Q: The target is the Ras-associating domain of human Rap guanine nucleotide exchange factor 2: PDQVLRVFKADQQSRYIMISKDTTAKEVVIQAIREFAVTATPDQYSLCEVSVTPEGVIKQRRLPDQLSKLADRIQLSGRYYLKNNME

The starting antibody Fv, numbered sequentially along each chain, is: VH: QVQLVQSGAEVKKPGASVKVSCKAFGYTTPKGLMHWVRQAPGQGLEWVGWIFDGGEVANYAQKFQGRVTMTRDTSISTAYMELSRLRSDDTAVYYCARDDEDDGDFDIWGQGTMVTVSS VL: DIQMTQSPSSVSASVGDRVTIACRASESYIFDINWYQQRPGKAPQLLIYANDTLQSGVPSRFSGSGSGTDFTLTINSLQPEDFATYYCQQDLLFRWTFGGGTKLEIK

Computed backbone of the complex, before any changes:
Amino acid sequence: PDQVLRVFKADQQSRYIMISKDTTAKEVVIQAIREFAVTATPDQYSLCEVSVTPEGVIKQRRLPDQLSKLADRIQLSGRYYLKNNME
Amino acid sequence: QVQLVQSGAEVKKPGASVKVSCKAFGYTTPKGLMHWVRQAPGQGLEWVGWIFDGGEVANYAQKFQGRVTMTRDTSISTAYMELSRLRSDDTAVYYCARDDEDDGDFDIWGQGTMVTVSS
Amino acid sequence: DIQMTQSPSSVSASVGDRVTIACRASESYIFDINWYQQRPGKAPQLLIYANDTLQSGVPSRFSGSGSGTDFTLTINSLQPEDFATYYCQQDLLFRWTFGGGTKLEIK
């Protein structure tokens, strides 16, 4: 039941991060910081979900750190971003 | 320069299995998806699935579930697609195609492997 | 279950013409589509990604546009090397779906 999540940063570089049922948004942030070699603590970043409604409206949402079962969500959304909390 | 080289053409009977290989040369990126796409003679492109080279994760198109298995051998930079219980409508050219995780995505395709299934 | 419908299935055109190829998605959840060019006997090659971004080495006479469910590929001032089959493709969650293709033939 493992899955691959594509996580982008603001400059549109991306990394492929393996996730499981129990992988939390915080764990993805930690992995993404390591993968991108960002000099920062995980507290400075969030996993941001960018989705499209059936009406074609683009929405952005910072995911709670403890959120898991991310694979169930990615079927309905387009992109995930490592987002700096101060921006 | 990245290059994907596939195994040679195969002729199979209905009910048999085929295993196509795709060997990568010259690339330095550590993680990517190896997709498999087929094209029946005179027809369009049909996605079969992918395997992740960063772990044991694969994803298959619904119509191939239960008949396809994708594997890899990292020691020789080779991905495999095995299709079982072959039928005549599996006759196609099978391509491997790789992208990697970097923002400058390489879209690199193998030369294709013709698989002919005939009674 | 996303389907990509291309139109027309074929088009006949002359060198110098402008051609527009349409692609329609069955769902509005997708963000981006890619376009591929396939010459006879060759593997497909990526032409445009992220709706409108040209792959390195692709001439500026190619352009992509669209959003939601409707996308287009435009070739301005056709050249002899442009006679090929073109496919749109969506890659939501890396699950690729191709359009049926549009064959561009010399008139």
């Amino acid at each position: 039941p493992d899955q691959v999540l594509r996580v982008f940063k603001a400059d549109q570089q991306s990394r492929y991060i393996m996730i499981s049922k129990d992988t939390t948004a915080k764990e993805v942030v930690i992995q993404a910081i390591r993968e991108f070699a960002v000099t920062a603590t995980p507290d400075q970043y969030s996993l941001c979900e960018v989705s499209v409604t059936p009406e074609g409206v683009i929405k952005q949402r910072r995911l709670p750190d403890q959120l898991s079962k991310l694979a169930d969500r990615i079927q309905l959304s387009g992109r995930y971003y490592l987002k700096n909390n101060m921006e | 320069q990245v290059q994907l080289v596939q195994s040679g053409a195969e002729v199979k009977k209905p009910g048999a299995s085929v295993k196509v290989s795709c060997k990568a040369f010259g690339y330095t990126t550590p993680k990517g998806l190896m997709h498999w796409v087929r094209q029946a003679p005179g027809q369009g492109l049909e996605w079969v699935g992918w395997i992740f080279d960063g772990g044991e994760v694969a994803n298959y198109a619904q119509k191939f579930q239960g008949r396809v298995t994708m594997t890899r051998d990292t020691s020789i930079s080779t991905a495999y697609m095995e299709l079982s219980r072959l039928r005549s409508d599996d006759t196609a050219v099978y391509y491997c195609a790789r992208d990697d995780e970097d923002d400058g995505d390489f879209d690199i395709w193998g030369q294709g492997t013709m698989v002919t299934v005939s009674s | 279950d996303i389907q990509m419908t291309q139109s027309p299935s074929s088009v006949s055109a002359s060198v110098g013409d402008r051609v527009t190829i349409a692609c329609r998605a069955s769902e509005s959840y997708i963000f981006d589509i890619n376009w591929y060019q396939q010459r006879p006997g060759k593997a497909p090659q990526l032409l445009i990604y992220a709706n409108d971004t040209l792959q390195s080495g692709v001439p500026s006479r190619f352009s992509g546009s669209g959003s939601g469910t409707d996308f287009t590929l435009t070739i301005n001032s056709l050249q002899p090397e442009d006679f090929a089959t073109y496919y749109c493709q969506q890659d939501l969650l890396f699950r690729w779906t191709f359009g049926g293709g549009t064959k561009l033939e010399i008139k």

A: All structures and binding effects here are computed predictions, not experimental findings.

Q: Heavy-chain Gly54 and Gly55 graze target Met18, and heavy-chain Asp102 salt-bridges target Arg15. Does combining G54A, G55S and D102S improve binding, or is it a liability?

A: It's a predicted liability. Ala54 loses contact, Ser55 adds nothing, and Ser102 only brushes target Ser14. The lost salt bridge may matter, but no mutation is isolated.

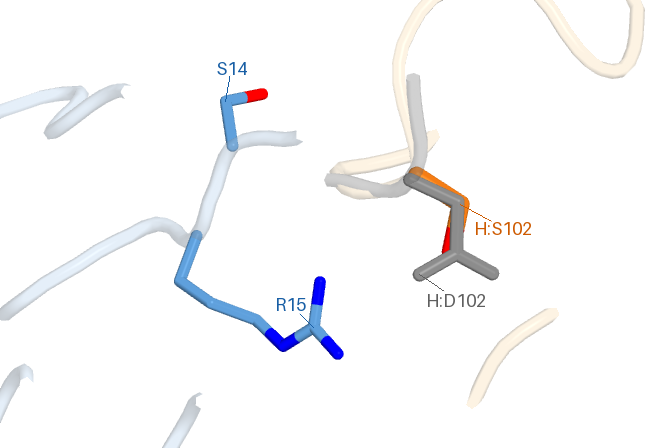
Heavy-chain D102S with target Ser14 and Arg15 (old side chain gray, new orange, target blue). Here and below, any dashes link polar atoms that lie close in one sampled model; some don't hold up in repeat predictions, and the text doesn't count them.

Q: Heavy-chain Glu101 contacts target Ser14 through Tyr16, near the like-charged Glu35. Light-chain Phe31 covers target Val50 through Val52, Gly78 and Arg79; light-chain Leu93 meets target Ile74 and Gln75. Does the E101P, F31N, L93T variant retain less affinity than the template, the best design so far?

A: No, predicted affinity is about the same, so the template stays. Pro101 makes backbone hydrogen bonds with target Arg6 and Ser14, while Asn31 and Thr93 hardly engage. Relieved repulsion may offset lost packing.

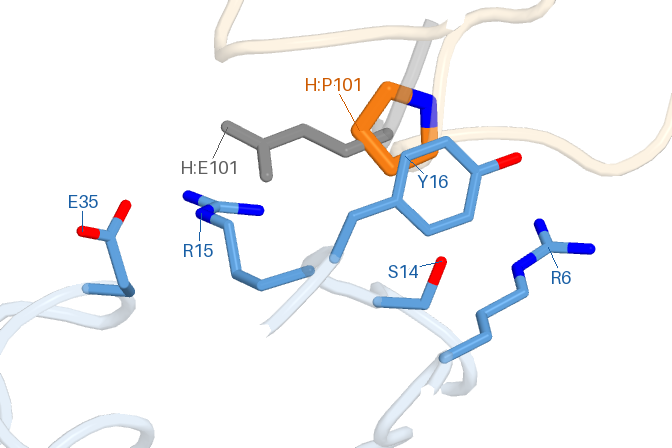
Heavy-chain E101P with target Arg6, Ser14, Tyr16 and Glu35.

Q: Heavy-chain Val57 rests on target Asp2 and Met18, heavy-chain Asp105 has no stable contact, and light-chain Phe31 covers the target's Val50 patch. Is the V57T, D105S, F31H variant worth pursuing?

A: No, it's predicted to bind worse. Thr57 moves to target Val4, and His31 merely skims target Val52 and Arg79, suggesting lost hydrophobic packing.

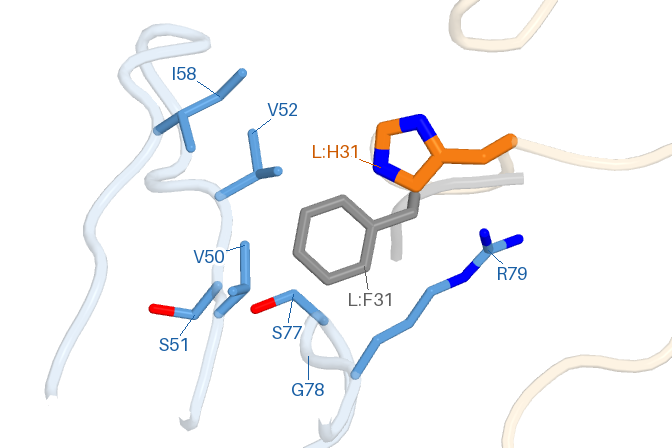
Light-chain F31H with target Val50, Val52 and Arg79.

Q: Heavy-chain Lys31 bonds to target Glu35 and the Tyr16 backbone; heavy-chain Phe52 lies against target Val4, Tyr16 and Met18. With K31F and F52S, plus light-chain F31I at the target's Val50 patch, does the antibody bind less well?

A: Yes, far less well in the prediction. No reliable pose emerges, so blaming the lost salt bridge and rings is only an inference.

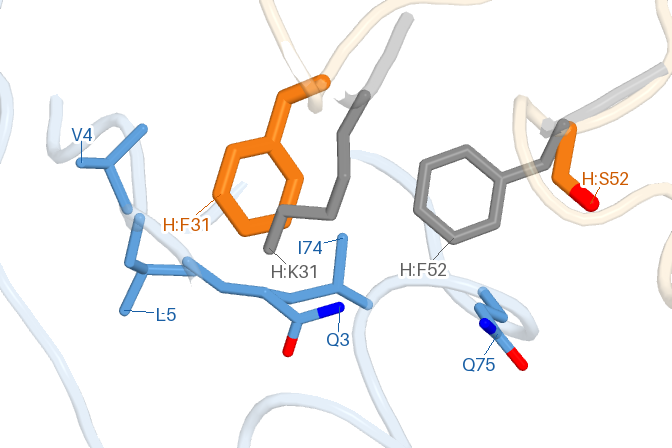
Heavy-chain K31F and F52S, old binder overlaid on the new pose, with target Val4, Ile74 and Gln75.

Q: Does light-chain F31N alone, removing the ring from that patch, help or harm binding?

A: It greatly harms predicted binding, and the pose is uncertain. The ring seems important in this template; the accompanying mutations may have compensated earlier.

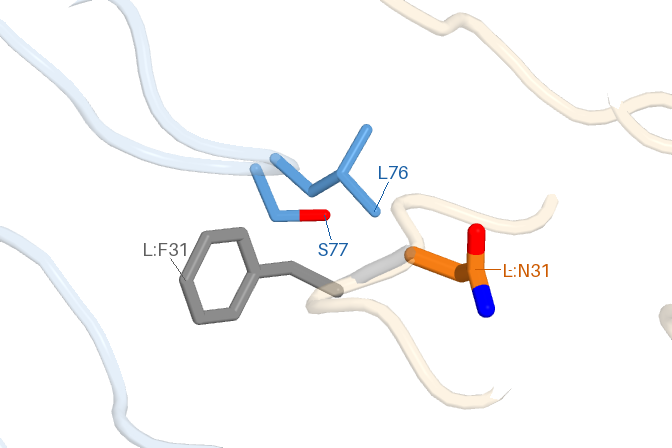
Light-chain F31N, old binder overlaid on the new pose, with target Leu76 and Ser77.

Q: Heavy-chain Asn59 grazes target Gln3, heavy-chain Asp103 lacks stable contact, and light-chain Leu93 meets target Ile74 and Gln75. Does the N59Y, D103S, L93H variant retain less affinity?

A: Yes, it's predicted to retain less. Tyr59 disengages, although Ser103 and His93 gain backbone hydrogen bonds with target Arg6 and Ser77, respectively. Heavy-chain Trp50 leaves target Val4, which may contribute.

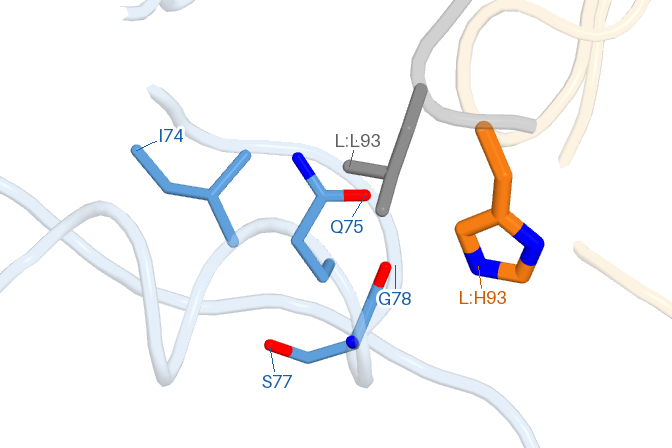
Light-chain L93H with target Ile74, Gln75 and Ser77.

Q: Light-chain Asp32 salt-bridges target Arg79. Is D32Y worth pursuing alongside heavy-chain E101P, beside target Tyr16, and heavy-chain D103Y, at an unengaged position?

A: No, modelled binding is worse. Pro101 keeps contact with target Tyr16, and both new tyrosines meet target Gln12, perhaps a poor exchange for the salt bridge.

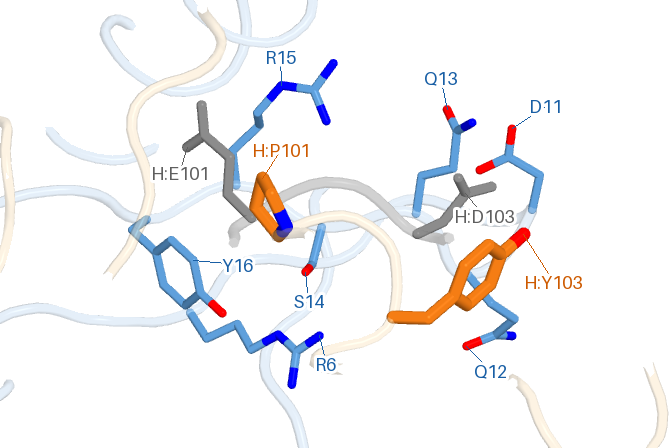
Heavy-chain E101P and D103Y with target Gln12, Ser14 and Tyr16.

Q: Heavy-chain Phe52 and Val57 share target Met18, and heavy-chain Asp99 hydrogen-bonds to target Tyr16. Does the F52L, V57L, D99F variant bind less well?

A: Yes, predicted binding weakens and the pose shifts. Leu52 keeps only target Met18, Leu57 meets target Asp2 and Gln3, and Phe99 disengages. A looser hold on target Tyr16 is a plausible cause.

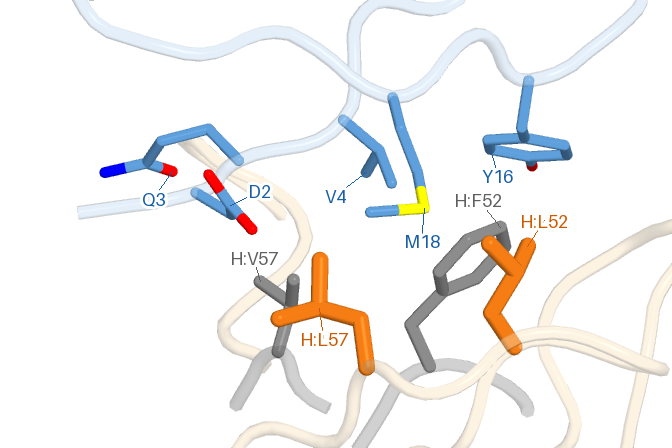
Heavy-chain V57L and F52L with target Asp2, Val4, Tyr16 and Met18.

Q: Heavy-chain Gly55 grazes target Met18, while light-chain Phe31 and Leu93 cover the target's Val50 and Ile74 patches. Does combining G55S, F31N and L93G improve binding, or is it a liability?

A: It's a computed liability. Ser55 settles against target Met18, but Asn31 makes only a backbone hydrogen bond to target Arg79, and Gly93 just brushes target Leu76. Lost light-chain packing probably dominates.

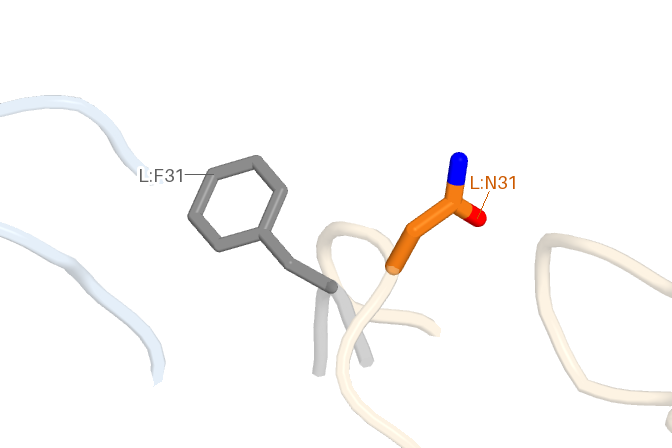
Light-chain F31N, old binder overlaid on the new pose, with no target residue close enough to draw.

Q: Does light-chain D32W alone, replacing the salt bridge to target Arg79, leave less affinity?

A: Yes, predicted affinity falls. Trp32 covers target Val50 through Val52 and Gly78, but the pose shifts and heavy-chain Val57 loses contacts. As with tyrosine, bulk seems a poor substitute for charge pairing.

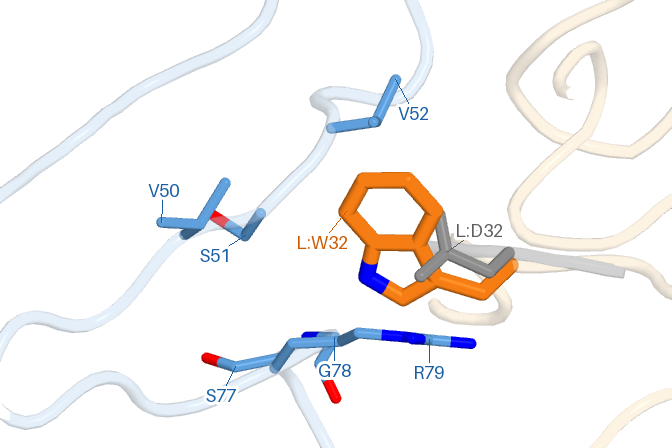
Light-chain D32W, old binder overlaid on the new pose, with target Val50, Val52 and Arg79.

Q: Heavy-chain Asp103 has no lasting target contact. Is D103Y alone worth pursuing?

A: Yes, it's predicted to bind better and becomes the template. Tyr103 lies against target Gln13, and heavy-chain Asp102 gains backbone pairing with target Ser14. The ring may help seat the loop along this strand.

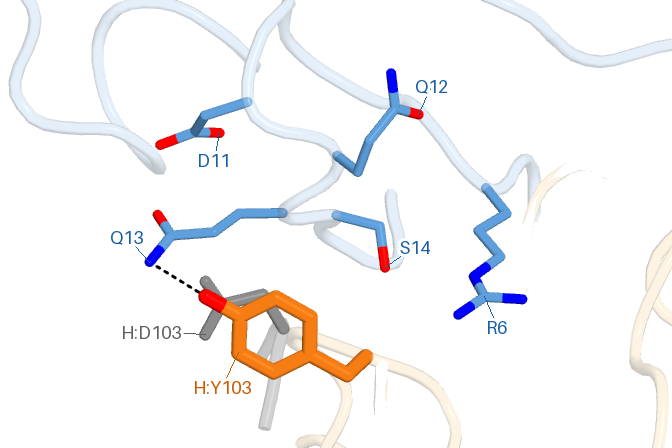
Heavy-chain D103Y with target Arg6, Gln13 and Ser14.

Q: Now light-chain Ile30 is unengaged, light-chain Leu92 meets target Ser77 and Gly78, and heavy-chain Gly55 skims target Met18. Does the I30F, L92S, G55S variant bind less well?

A: Yes, less well by prediction. Phe30 spreads over the target's Val50 patch, Ser92 grazes target Leu76, and Ser55 adds little. Light-chain Phe31 loses target Arg79, so the neighboring rings may compete.

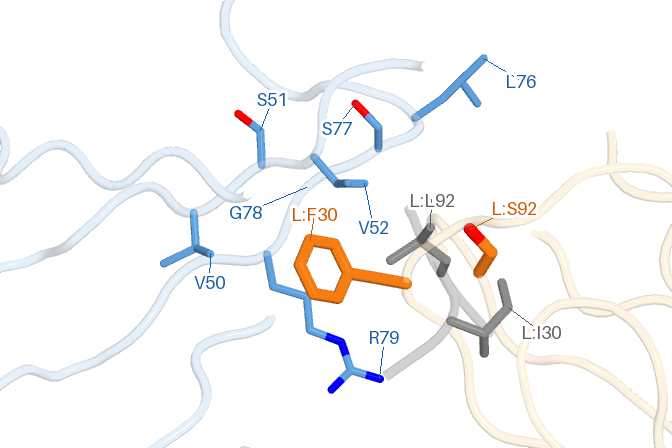
Light-chain I30F and L92S with target Val50, Ser77 and Arg79.

Q: Heavy-chain Glu101 sits near target Glu35, heavy-chain Asp102 salt-bridges target Arg15, and light-chain Phe94 touches target Val4, Arg6 and Tyr16. Do E101P, D102S and F94L together help or harm binding?

A: They improve predicted binding, and all carry forward. Pro101 rests on target Tyr16, Ser102 hydrogen-bonds to target Gln13 and Arg15 while keeping the backbone pairing, and Leu94 retains the ring's partners. Less repulsion and a stiffer loop may help, though the mutations can't be separated.

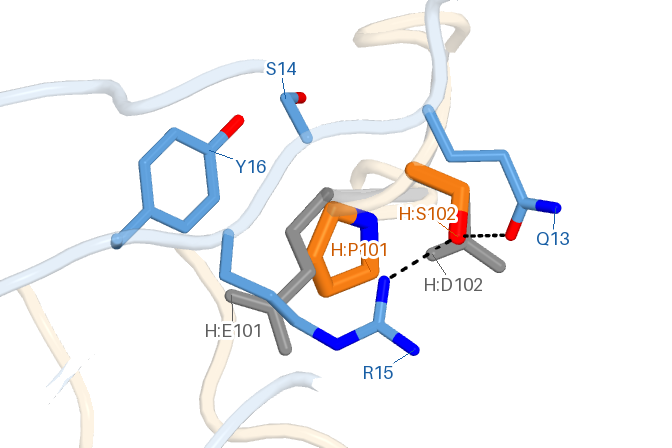
Heavy-chain D102S and E101P with target Gln13 through Tyr16.

Q: Heavy-chain Gly32 brushes target Tyr16, light-chain Ile30 now meets target Arg79, and light-chain Asp91 salt-bridges target Arg6. Does the G32S, I30F, D91S variant retain less affinity?

A: No, computed affinity is about the same, so the template stays. Ser32 changes little, Phe30 covers the target's Val50 patch, and Ser91 hydrogen-bonds to target Arg6. Added packing may balance the lost charge pair.

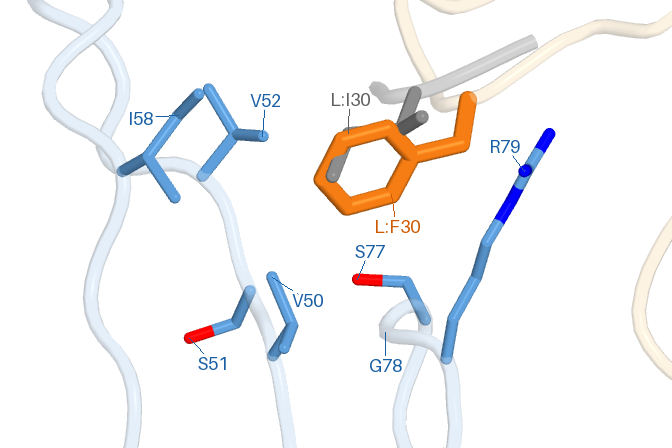
Light-chain I30F with target Val50, Val52 and Arg79.

Q: Light-chain Leu92 and Leu93 both contact target Leu76, and heavy-chain Gly55 still grazes target Met18. Is the L92S, L93T, G55S variant worth pursuing?

A: Yes, it's predicted to bind slightly better and becomes the template. Ser55 packs against target Met18, Ser92 disengages, and Thr93 skims target Leu76 through Gly78. A new salt bridge between light-chain Asp91 and target Arg79 may contribute.

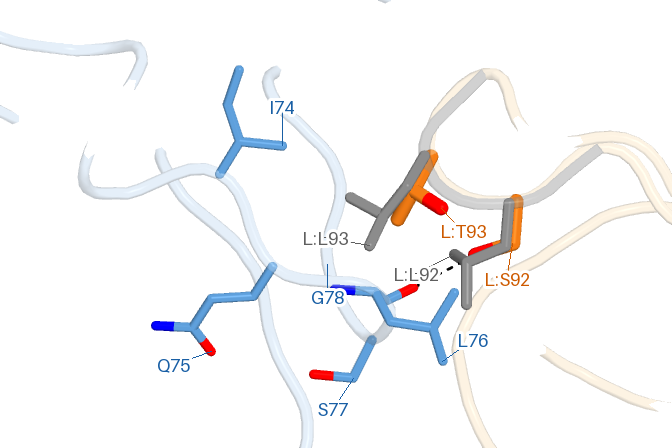
Light-chain L93T and L92S with target Ile74 through Gly78.

Q: Light-chain Thr93 only skims that loop. Does the T93G variant bind less well?

A: Yes, modelled binding drops. Gly93 loses contact, and light-chain Tyr29 and Ile30 lose packing. Glycine's flexibility may unsettle the neighboring loops.

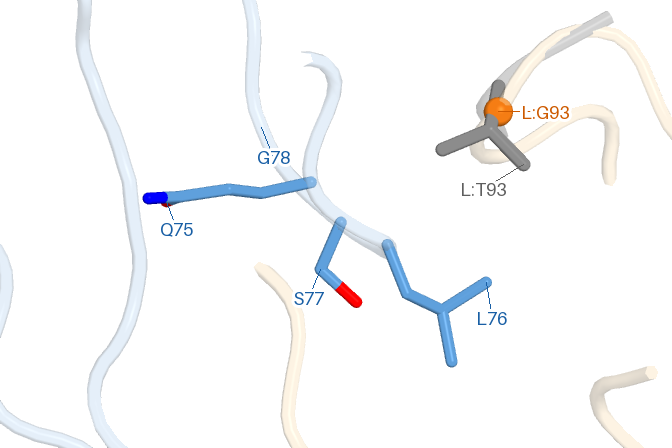
Light-chain T93G with target Gln75 through Gly78.

Q: In the heavy chain, Met34 is unengaged, Val57 meets target Asp2 through Val4, and Ser102 holds target Gln13 through Arg15. Does combining M34I, V57I and S102G improve binding, or is it a liability?

A: It's a predicted liability. Ile34 stays unengaged and Ile57 adds target Met18, but Gly102 keeps only target Ser14, and heavy-chain Pro101 loses its contacts. Removing serine may loosen the loop.

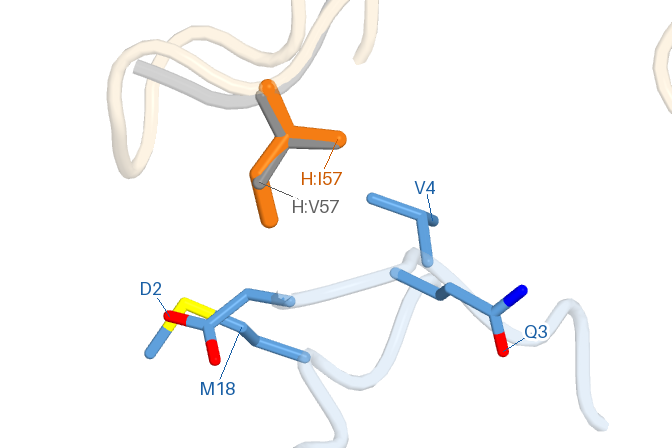
Heavy-chain V57I with target Asp2, Gln3, Val4 and Met18.

Q: Heavy-chain Phe52 and Pro101 both touch target Tyr16, while light-chain Ser92 is unengaged. Does the F52W, P101T, S92F variant retain less affinity?

A: Yes, far less is predicted. Trp52 adds target Met18, Thr101 hydrogen-bonds to target Arg6 and Ser14, and Phe92 covers target Ser77 through Arg79. However, the pose shifts and heavy-chain Trp50 and Val57 lose packing, perhaps through added bulk or lost rigidity.

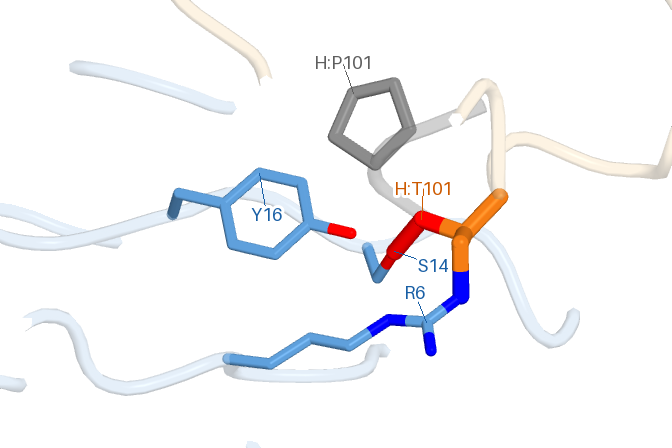
Heavy-chain P101T, old binder overlaid on the new pose, with target Arg6, Ser14 and Tyr16.

Q: Which design is best overall?

A: The one with heavy-chain G55S, E101P, D102S and D103Y and light-chain L92S, L93T and F94L. It has a confidently modelled interface and is predicted to bind far better than the start: VH: QVQLVQSGAEVKKPGASVKVSCKAFGYTTPKGLMHWVRQAPGQGLEWVGWIFDGSEVANYAQKFQGRVTMTRDTSISTAYMELSRLRSDDTAVYYCARDDPSYGDFDIWGQGTMVTVSS VL: DIQMTQSPSSVSASVGDRVTIACRASESYIFDINWYQQRPGKAPQLLIYANDTLQSGVPSRFSGSGSGTDFTLTINSLQPEDFATYYCQQDSTLRWTFGGGTKLEIK

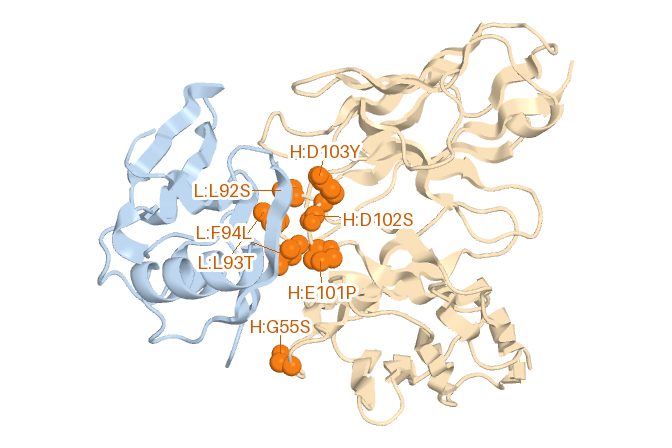
The final complex, target pale blue and binder pale orange, with mutated side chains as orange spheres.

Q: What does this target want from a binder?

A: The predictions favor hydrophobic cover for target Val4 and Tyr16, from heavy-chain Leu33, Trp50, Phe52 and Val57 and light-chain Leu94, with heavy-chain Asp99 hydrogen-bonding to that tyrosine. Along target Gln13 through Tyr16, they favor a heavy-chain loop with rigid Pro101, small polar Ser102 and aromatic Tyr103, though only Tyr103's benefit is isolated. Target Arg6 and Arg79 suit acidic partners, supplied by light-chain Asp32 and Asp91.

They disfavor aromatics at light-chain 32, glycine at light-chain 93 and, in most combinations, replacing light-chain Phe31. Extra bulk that shifts the pose also goes with weaker predicted binding, even when it makes new contacts.